# Shaping a minibinder interface against a KaiB domain protein

The target is a bacterial KaiB domain-containing protein.

Target sequence: MTPNATIELRLYKAGNAPNSVRAVANALALCNEHGQTQQCELEIIDVLEYPWRALQDGVLVTPTLLRIRPKPTVRVIGDLSERNTVLVALDMA

Starting binder sequence: SELKEEIQNEELAKDPEVGIKFFAEKSDEILNYMKEKGISEDIISKVKAYLDLHKELKEAGIFKDVGGADVAFAPKVLYKILKDIVNQ

Computed backbone of the complex, before any changes:
Amino acid sequence: MTPNATIELRLYKAGNAPNSVRAVANALALCNEHGQTQQCELEIIDVLEYPWRALQDGVLVTPTLLRIRPKPTVRVIGDLSERNTVLVALDMA
Amino acid sequence: SELKEEIQNEELAKDPEVGIKFFAEKSDEILNYMKEKGISEDIISKVKAYLDLHKELKEAGIFKDVGGADVAFAPKVLYKILKDIVNQ
Repeated sequence: MTPNATIELRLYKAGNAPNSVRAVANALALCNEHGQTQQCELEIIDVLEYPWRALQDGVLVTPTLLRIRPKPTVRVIGDLSERNTVLVALDMA
Repeated sequence: SELKEEIQNEELAKDPEVGIKFFAEKSDEILNYMKEKGISEDIISKVKAYLDLHKELKEAGIFKDVGGADVAFAPKVLYKILKDIVNQ
């Protein structure tokens, strides 16, 4: 059995909106803190620069954090300020 | 062709009130245009989700900055996508 060594996250944001700025900071902190026990990869995507990516991933609100790996895909909406709730949703607790 | 001309209006992206109204009211016409142009059903279904959001925004009028989430980008994203589709 090979454990899933990498958690792959994708954060969709909209420009420099205050909630997007908070979400970026919170997502980076999550990935940094968790990366000591599992590798965490975070991609940050501005929907205004990459509208087709937002469409393909079904992003209707920002900020939205997706866990791409491990499957199934998990979506967390909002600025990620409720840290423990986010960690539980992502199965990173 | 009438939709092709209408989607060139930059105010759809610049003024959320204009964009929300247009996309909410023109949803069926946009979806039919995409079908006639041969756009894949996968893309059409995803655009439909955005169009449905605009219908909700028009009716509610109050959910533009709620709960740490934001939908104000929606008409800008839809405008950019539909312009690409129209111009291909």

All structures and outcomes here are predictions from computation, and none has been measured in the laboratory.

## The binder's loop and its flanking helices

Round 1 puts leucine in place of the binder's Ala69 and is predicted to strengthen binding. In this loop, alanine only grazes target Asn19, Thr62 and Ile77. Leucine extends that light contact to target Val61 and Gly78, while binder Asp70 gains hydrogen bonds to target Ser20 and Thr62. The larger side chain may help seat the loop. This variant becomes the working design, the base for further comparisons.

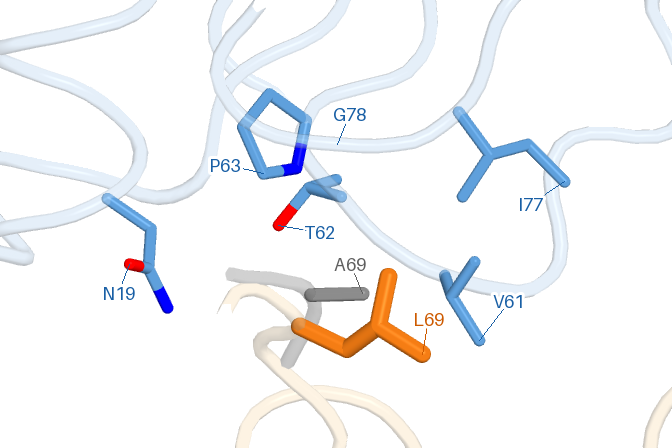
Leucine (orange) in place of binder Ala69 (gray), with target residues including Asn19, Val61 and Ile77 in blue. These views use one predicted model apiece and draw its polar contacts as dashes; the text goes by what most predictions agree on, which may be fewer bonds.

Round 2 combines alanine in place of Val47, proline in place of Tyr50 and leucine in place of Ile85, and the binder comes out behind in the prediction. Position 50 loses its hydrogen bond to the backbone of target Val59, and position 85 loosens against target Trp52. Proline may also distort helix 4, though no swap is isolated.

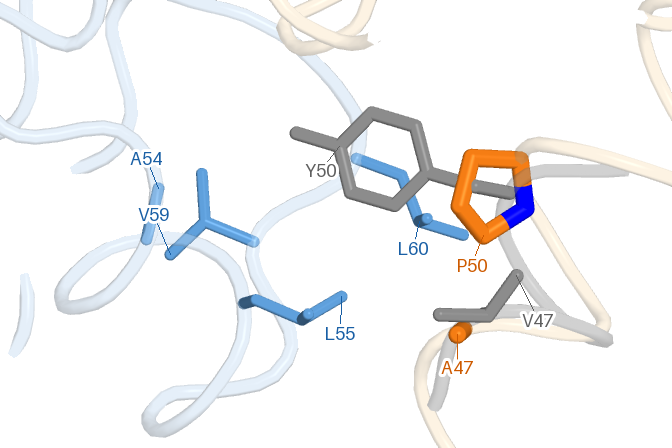
Proline in place of binder Tyr50 and alanine in place of binder Val47, near target Leu55, Val59 and Leu60.

With phenylalanine in place of Leu53, threonine in place of Gly68 and tryptophan in place of Ile81, the modelled interface deteriorates in round 3. Tryptophan, in helix 5, retains isoleucine's contacts with target Pro51, Trp52 and Leu55, but binder Ile43, Lys46 and Val47 all lose packing. The bulky ring may push helix 4 away.

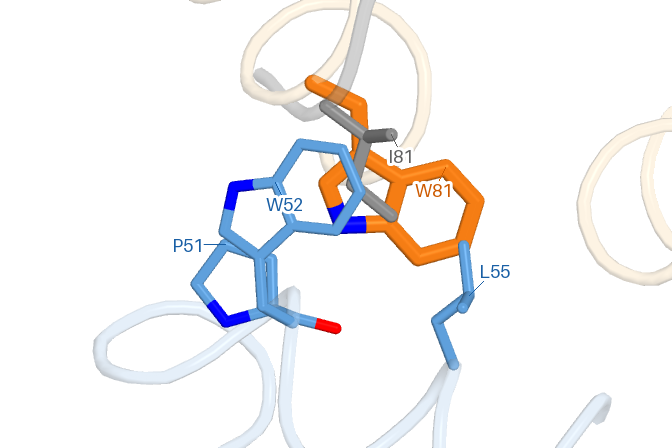
Tryptophan in place of binder Ile81, beside target Pro51, Trp52 and Leu55.

Round 4 tries phenylalanine in place of Leu69, leaving predicted binding about the same. The ring rests more firmly on target Val61 and Ile77 than leucine does, without evident benefit, so leucine stays.

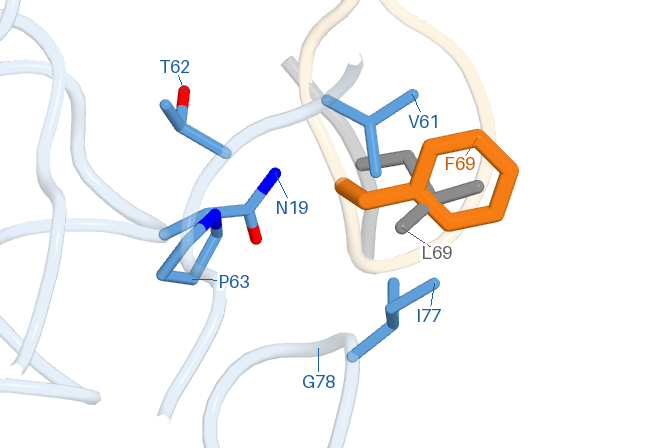
Phenylalanine in place of binder Leu69, near target Val61 and Ile77.

Methionine in place of Lys46, in round 5, is computed to be neutral. Either side chain reaches from helix 4 to target Leu55 and Gln56, suggesting that the charge matters little. Lysine is retained.

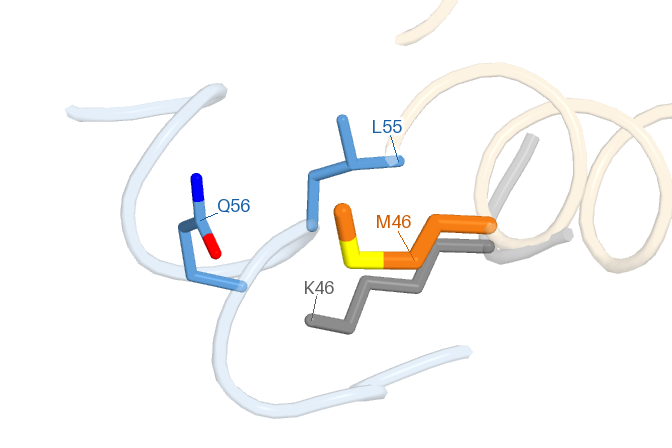
Methionine in place of binder Lys46, beside target Leu55 and Gln56.

Round 6 pairs asparagine in place of Asp70 with glutamine in place of Ile81 and is predicted to weaken binding sharply. Asparagine preserves the loop's hydrogen bonds to target Asn19, Ser20 and Thr62. Glutamine bonds to the backbone of target Pro51 but gives up target Trp52. A polar amide probably suits this hydrophobic patch poorly, although losing aspartate's charge could contribute.

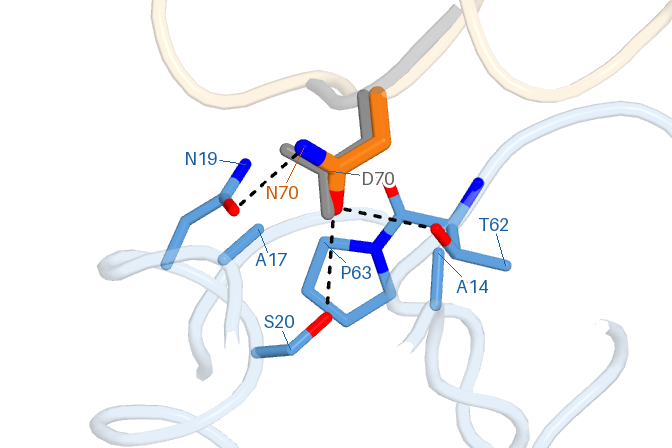
Asparagine in place of binder Asp70, near target Asn19, Ser20 and Thr62.

## The target surface from Pro51 to Val61

Round 7 brings asparagine in place of Lys37, lysine in place of Ala49 and phenylalanine in place of Leu53, and the modelled interface improves. Position 37, in helix 3, makes no lasting target contact either way, and position 49 eases off target Leu60. Where leucine met only target Leu60, phenylalanine also covers Val61. That broader hydrophobic contact is a plausible but unproven cause. All three swaps enter the working design.

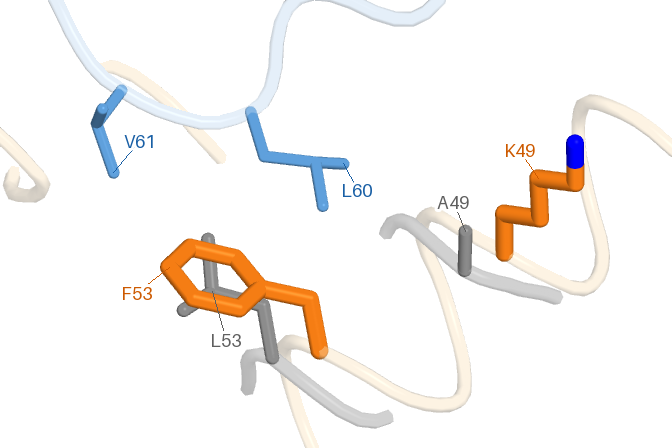
Phenylalanine in place of binder Leu53 and lysine in place of binder Ala49, beside target Leu60 and Val61.

In round 8, threonine in place of Ile43 comes out level in the prediction. The smaller, more polar residue still touches target Trp52 from helix 4, which may be sufficient. Isoleucine stays.

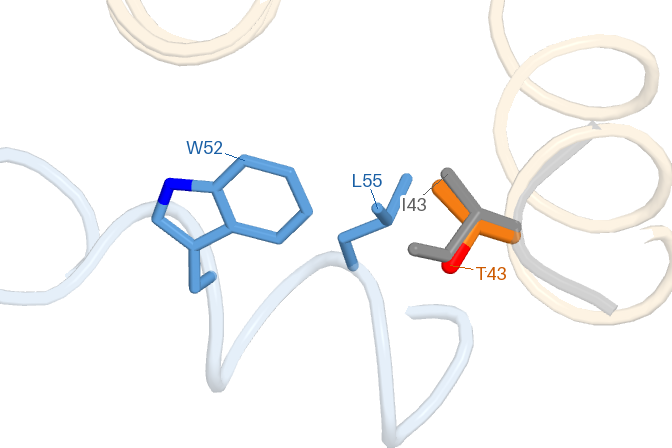
Threonine in place of binder Ile43, near target Trp52 and Leu55.

Round 9, with arginine in place of Lys80 and tryptophan in place of Ile81, is computed to be strongly unfavorable. The new residues add hydrogen bonds to the target backbone at Leu48 and Pro51, respectively, yet packing elsewhere on target Trp52, Leu60 and Ile77 is lost. As in round 3, extra bulk may disturb the surrounding fit.

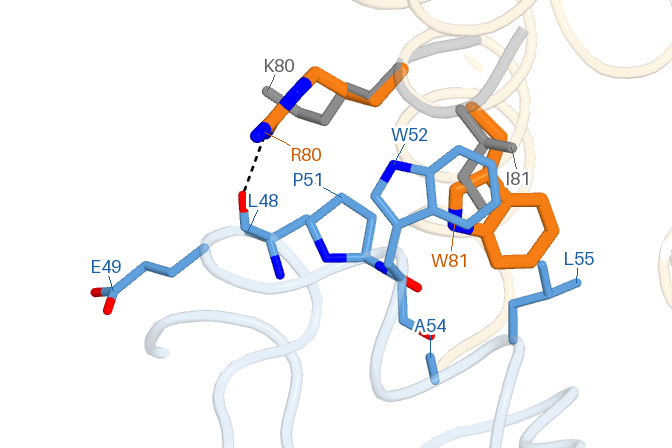
Tryptophan in place of binder Ile81 and arginine in place of binder Lys80, near target Leu48, Pro51 and Trp52.

Round 10 puts phenylalanine in place of Tyr50, and predicted binding is essentially unchanged. Removing the hydroxyl costs hydrogen bonds to the target backbone at Ala54 and Val59, while the ring keeps target Leu55 and Leu60 and adds packing on Gly58 and Val59. Those bonds appear dispensable, but the swap is not adopted.

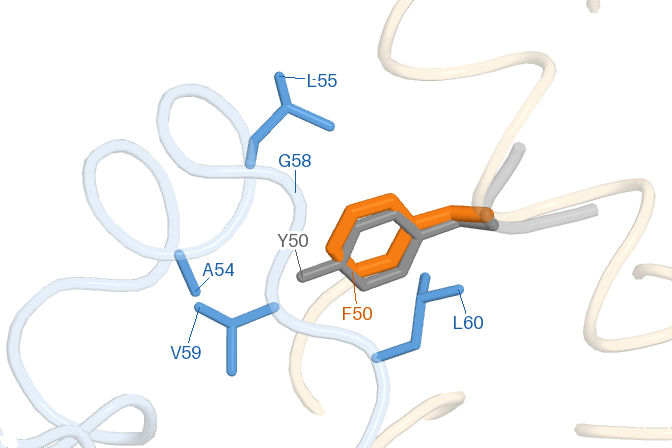
Phenylalanine in place of binder Tyr50, beside target Leu55, Val59 and Leu60.

The round 11 variant has valine in place of Tyr50 and tryptophan in place of both Phe53 and Ile81; it is expected to be a much weaker binder. Valine scarcely reaches target Leu55 and Leu60, position 53 loses target Leu60, and position 81 loses target Pro51. All three newcomers are hydrophobic, so poor shape is the likelier problem.

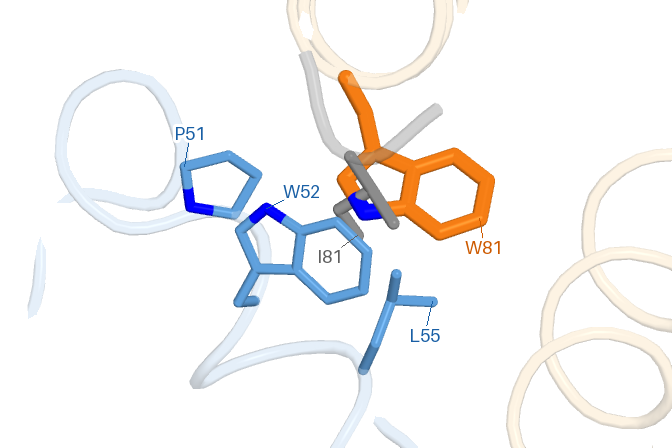
Tryptophan in place of binder Ile81, with target Pro51, Trp52 and Leu55.

Round 12 places alanine in place of both Tyr50 and Phe73 and comes out ahead in the prediction. Position 50 now merely brushes target Leu60. Position 73, in helix 5, gives up target Val47, Leu60 and Val61 and only skims Ala14 and Thr62. These losses do not explain the gain. The loop may settle differently, since binder Leu69 gains a backbone hydrogen bond to target Asn19 and packing on target Val61. Both alanines join the working design.

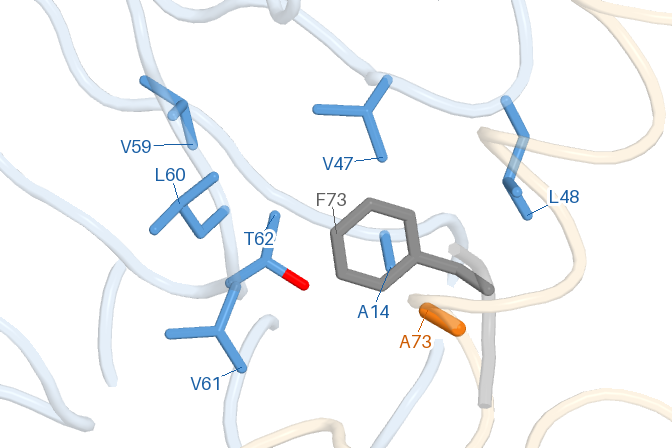
Alanine in place of binder Phe73, near target Ala14, Val47, Leu60 and Thr62.

## The binder's loop and helix 5

Round 13 uses glutamine in place of Leu69 and phenylalanine in place of Ala74, a pair predicted to weaken binding. Position 69 keeps its backbone bond to target Asn19 but shifts from target Val61 to Ile77. Position 74, previously just grazing target Leu60, takes over Val61. Either added polarity or crowding could be responsible.

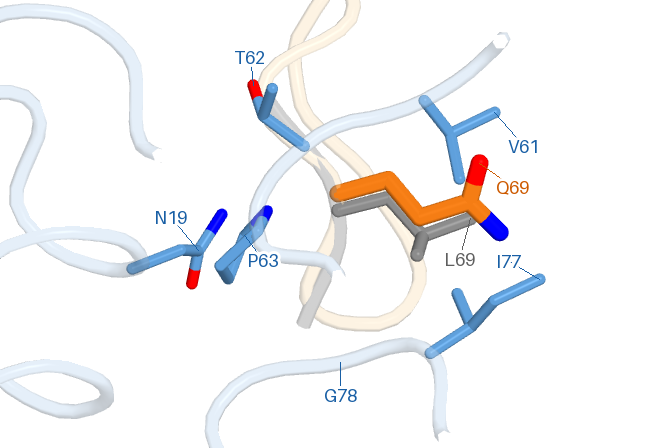
Glutamine in place of binder Leu69, near target Asn19, Val61 and Ile77.

With glutamate in place of Ala73 and lysine in place of Tyr79, the modelled interface holds steady in round 14. Glutamate firms up a light contact with target Ala14, while position 79 has no persistent target contact before or after. Neither swap is kept.

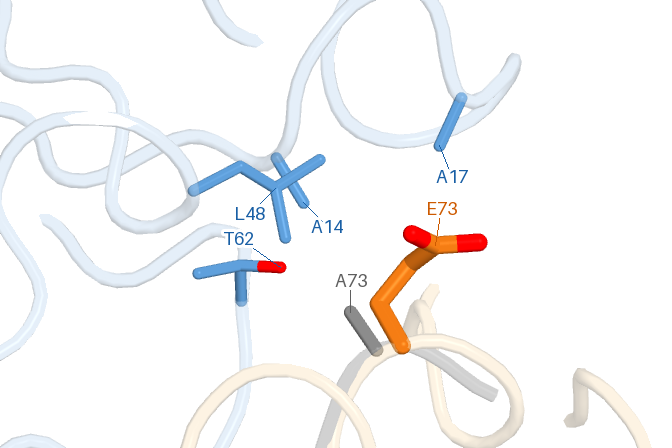
Glutamate in place of binder Ala73, near target Ala14 and Thr62.

In round 15, valine in place of Ala73 and lysine in place of Ile81 come out far behind in the prediction. Valine reaches target Val61, but lysine abandons target Pro51 and Leu55, and binder Asp84 loses its hydrogen bond to target Trp52. Placing a charge against this nonpolar patch is probably costly.

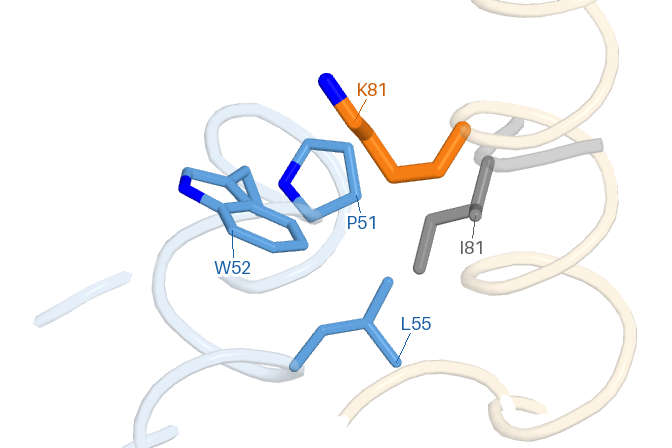
Lysine in place of binder Ile81, beside target Pro51, Trp52 and Leu55.

Round 16 combines histidine in place of Leu69 with glutamine in place of Ile81 and is computed to be highly unfavorable. Histidine preserves leucine's contacts and adds target Ile77, whereas binder positions 81 and 43 both lose target Trp52. The resemblance to round 6 points toward glutamine without isolating it.

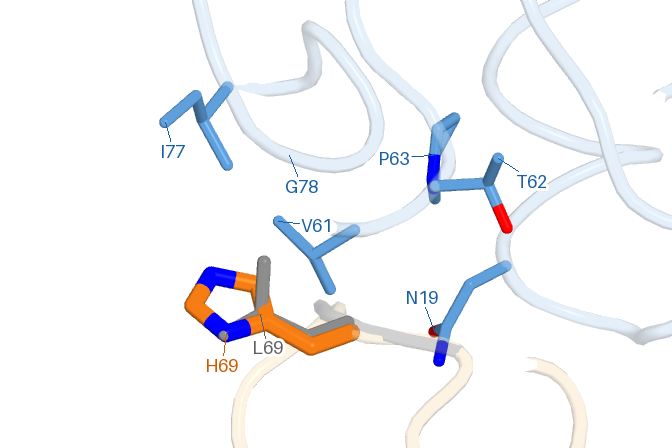
Histidine in place of binder Leu69, near target Asn19, Val61 and Ile77.

## The whole interface

The best design overall comes from round 12 and is expected to be a much stronger binder than the start. It carries Asn37, Lys49, Ala50, Phe53, Leu69 and Ala73, and its interface is modelled with confidence.

Final binder sequence: SELKEEIQNEELAKDPEVGIKFFAEKSDEILNYMKENGISEDIISKVKKALDFHKELKEAGIFKDVGGLDVAAAPKVLYKILKDIVNQ

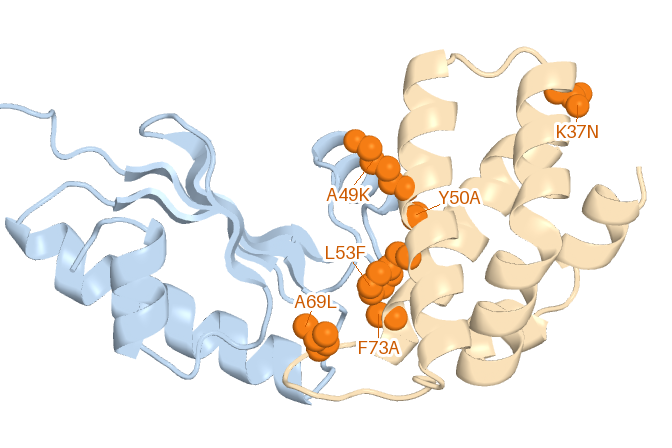
The final complex, with the target pale blue, the binder pale orange and side chains that differ from the start as orange spheres.

The predictions favor hydrophobic cover for target Pro51, Trp52 and Leu55, centered on binder Ile81. Binder Ile43, Lys46, Val47 and Ile85 add packing, and Asp84 hydrogen-bonds to the target's tryptophan. Binder Lys76, Val77 and Lys80 extend this surface toward target Val47 and Leu48.

They also favor an aromatic ring at binder position 53 over target Leu60 and Val61, a sizeable nonpolar residue at binder position 69, and polar Asp70 bonding to target Ser20 and Thr62. Binder positions 50 and 73 do well when both are small.

The changes to avoid are proline within helix 4, glutamine at 69 paired with phenylalanine at 74, and especially bulky, polar or charged residues at 81. Every variant lacking Ile81 is predicted to bind more weakly, although each also carries other swaps.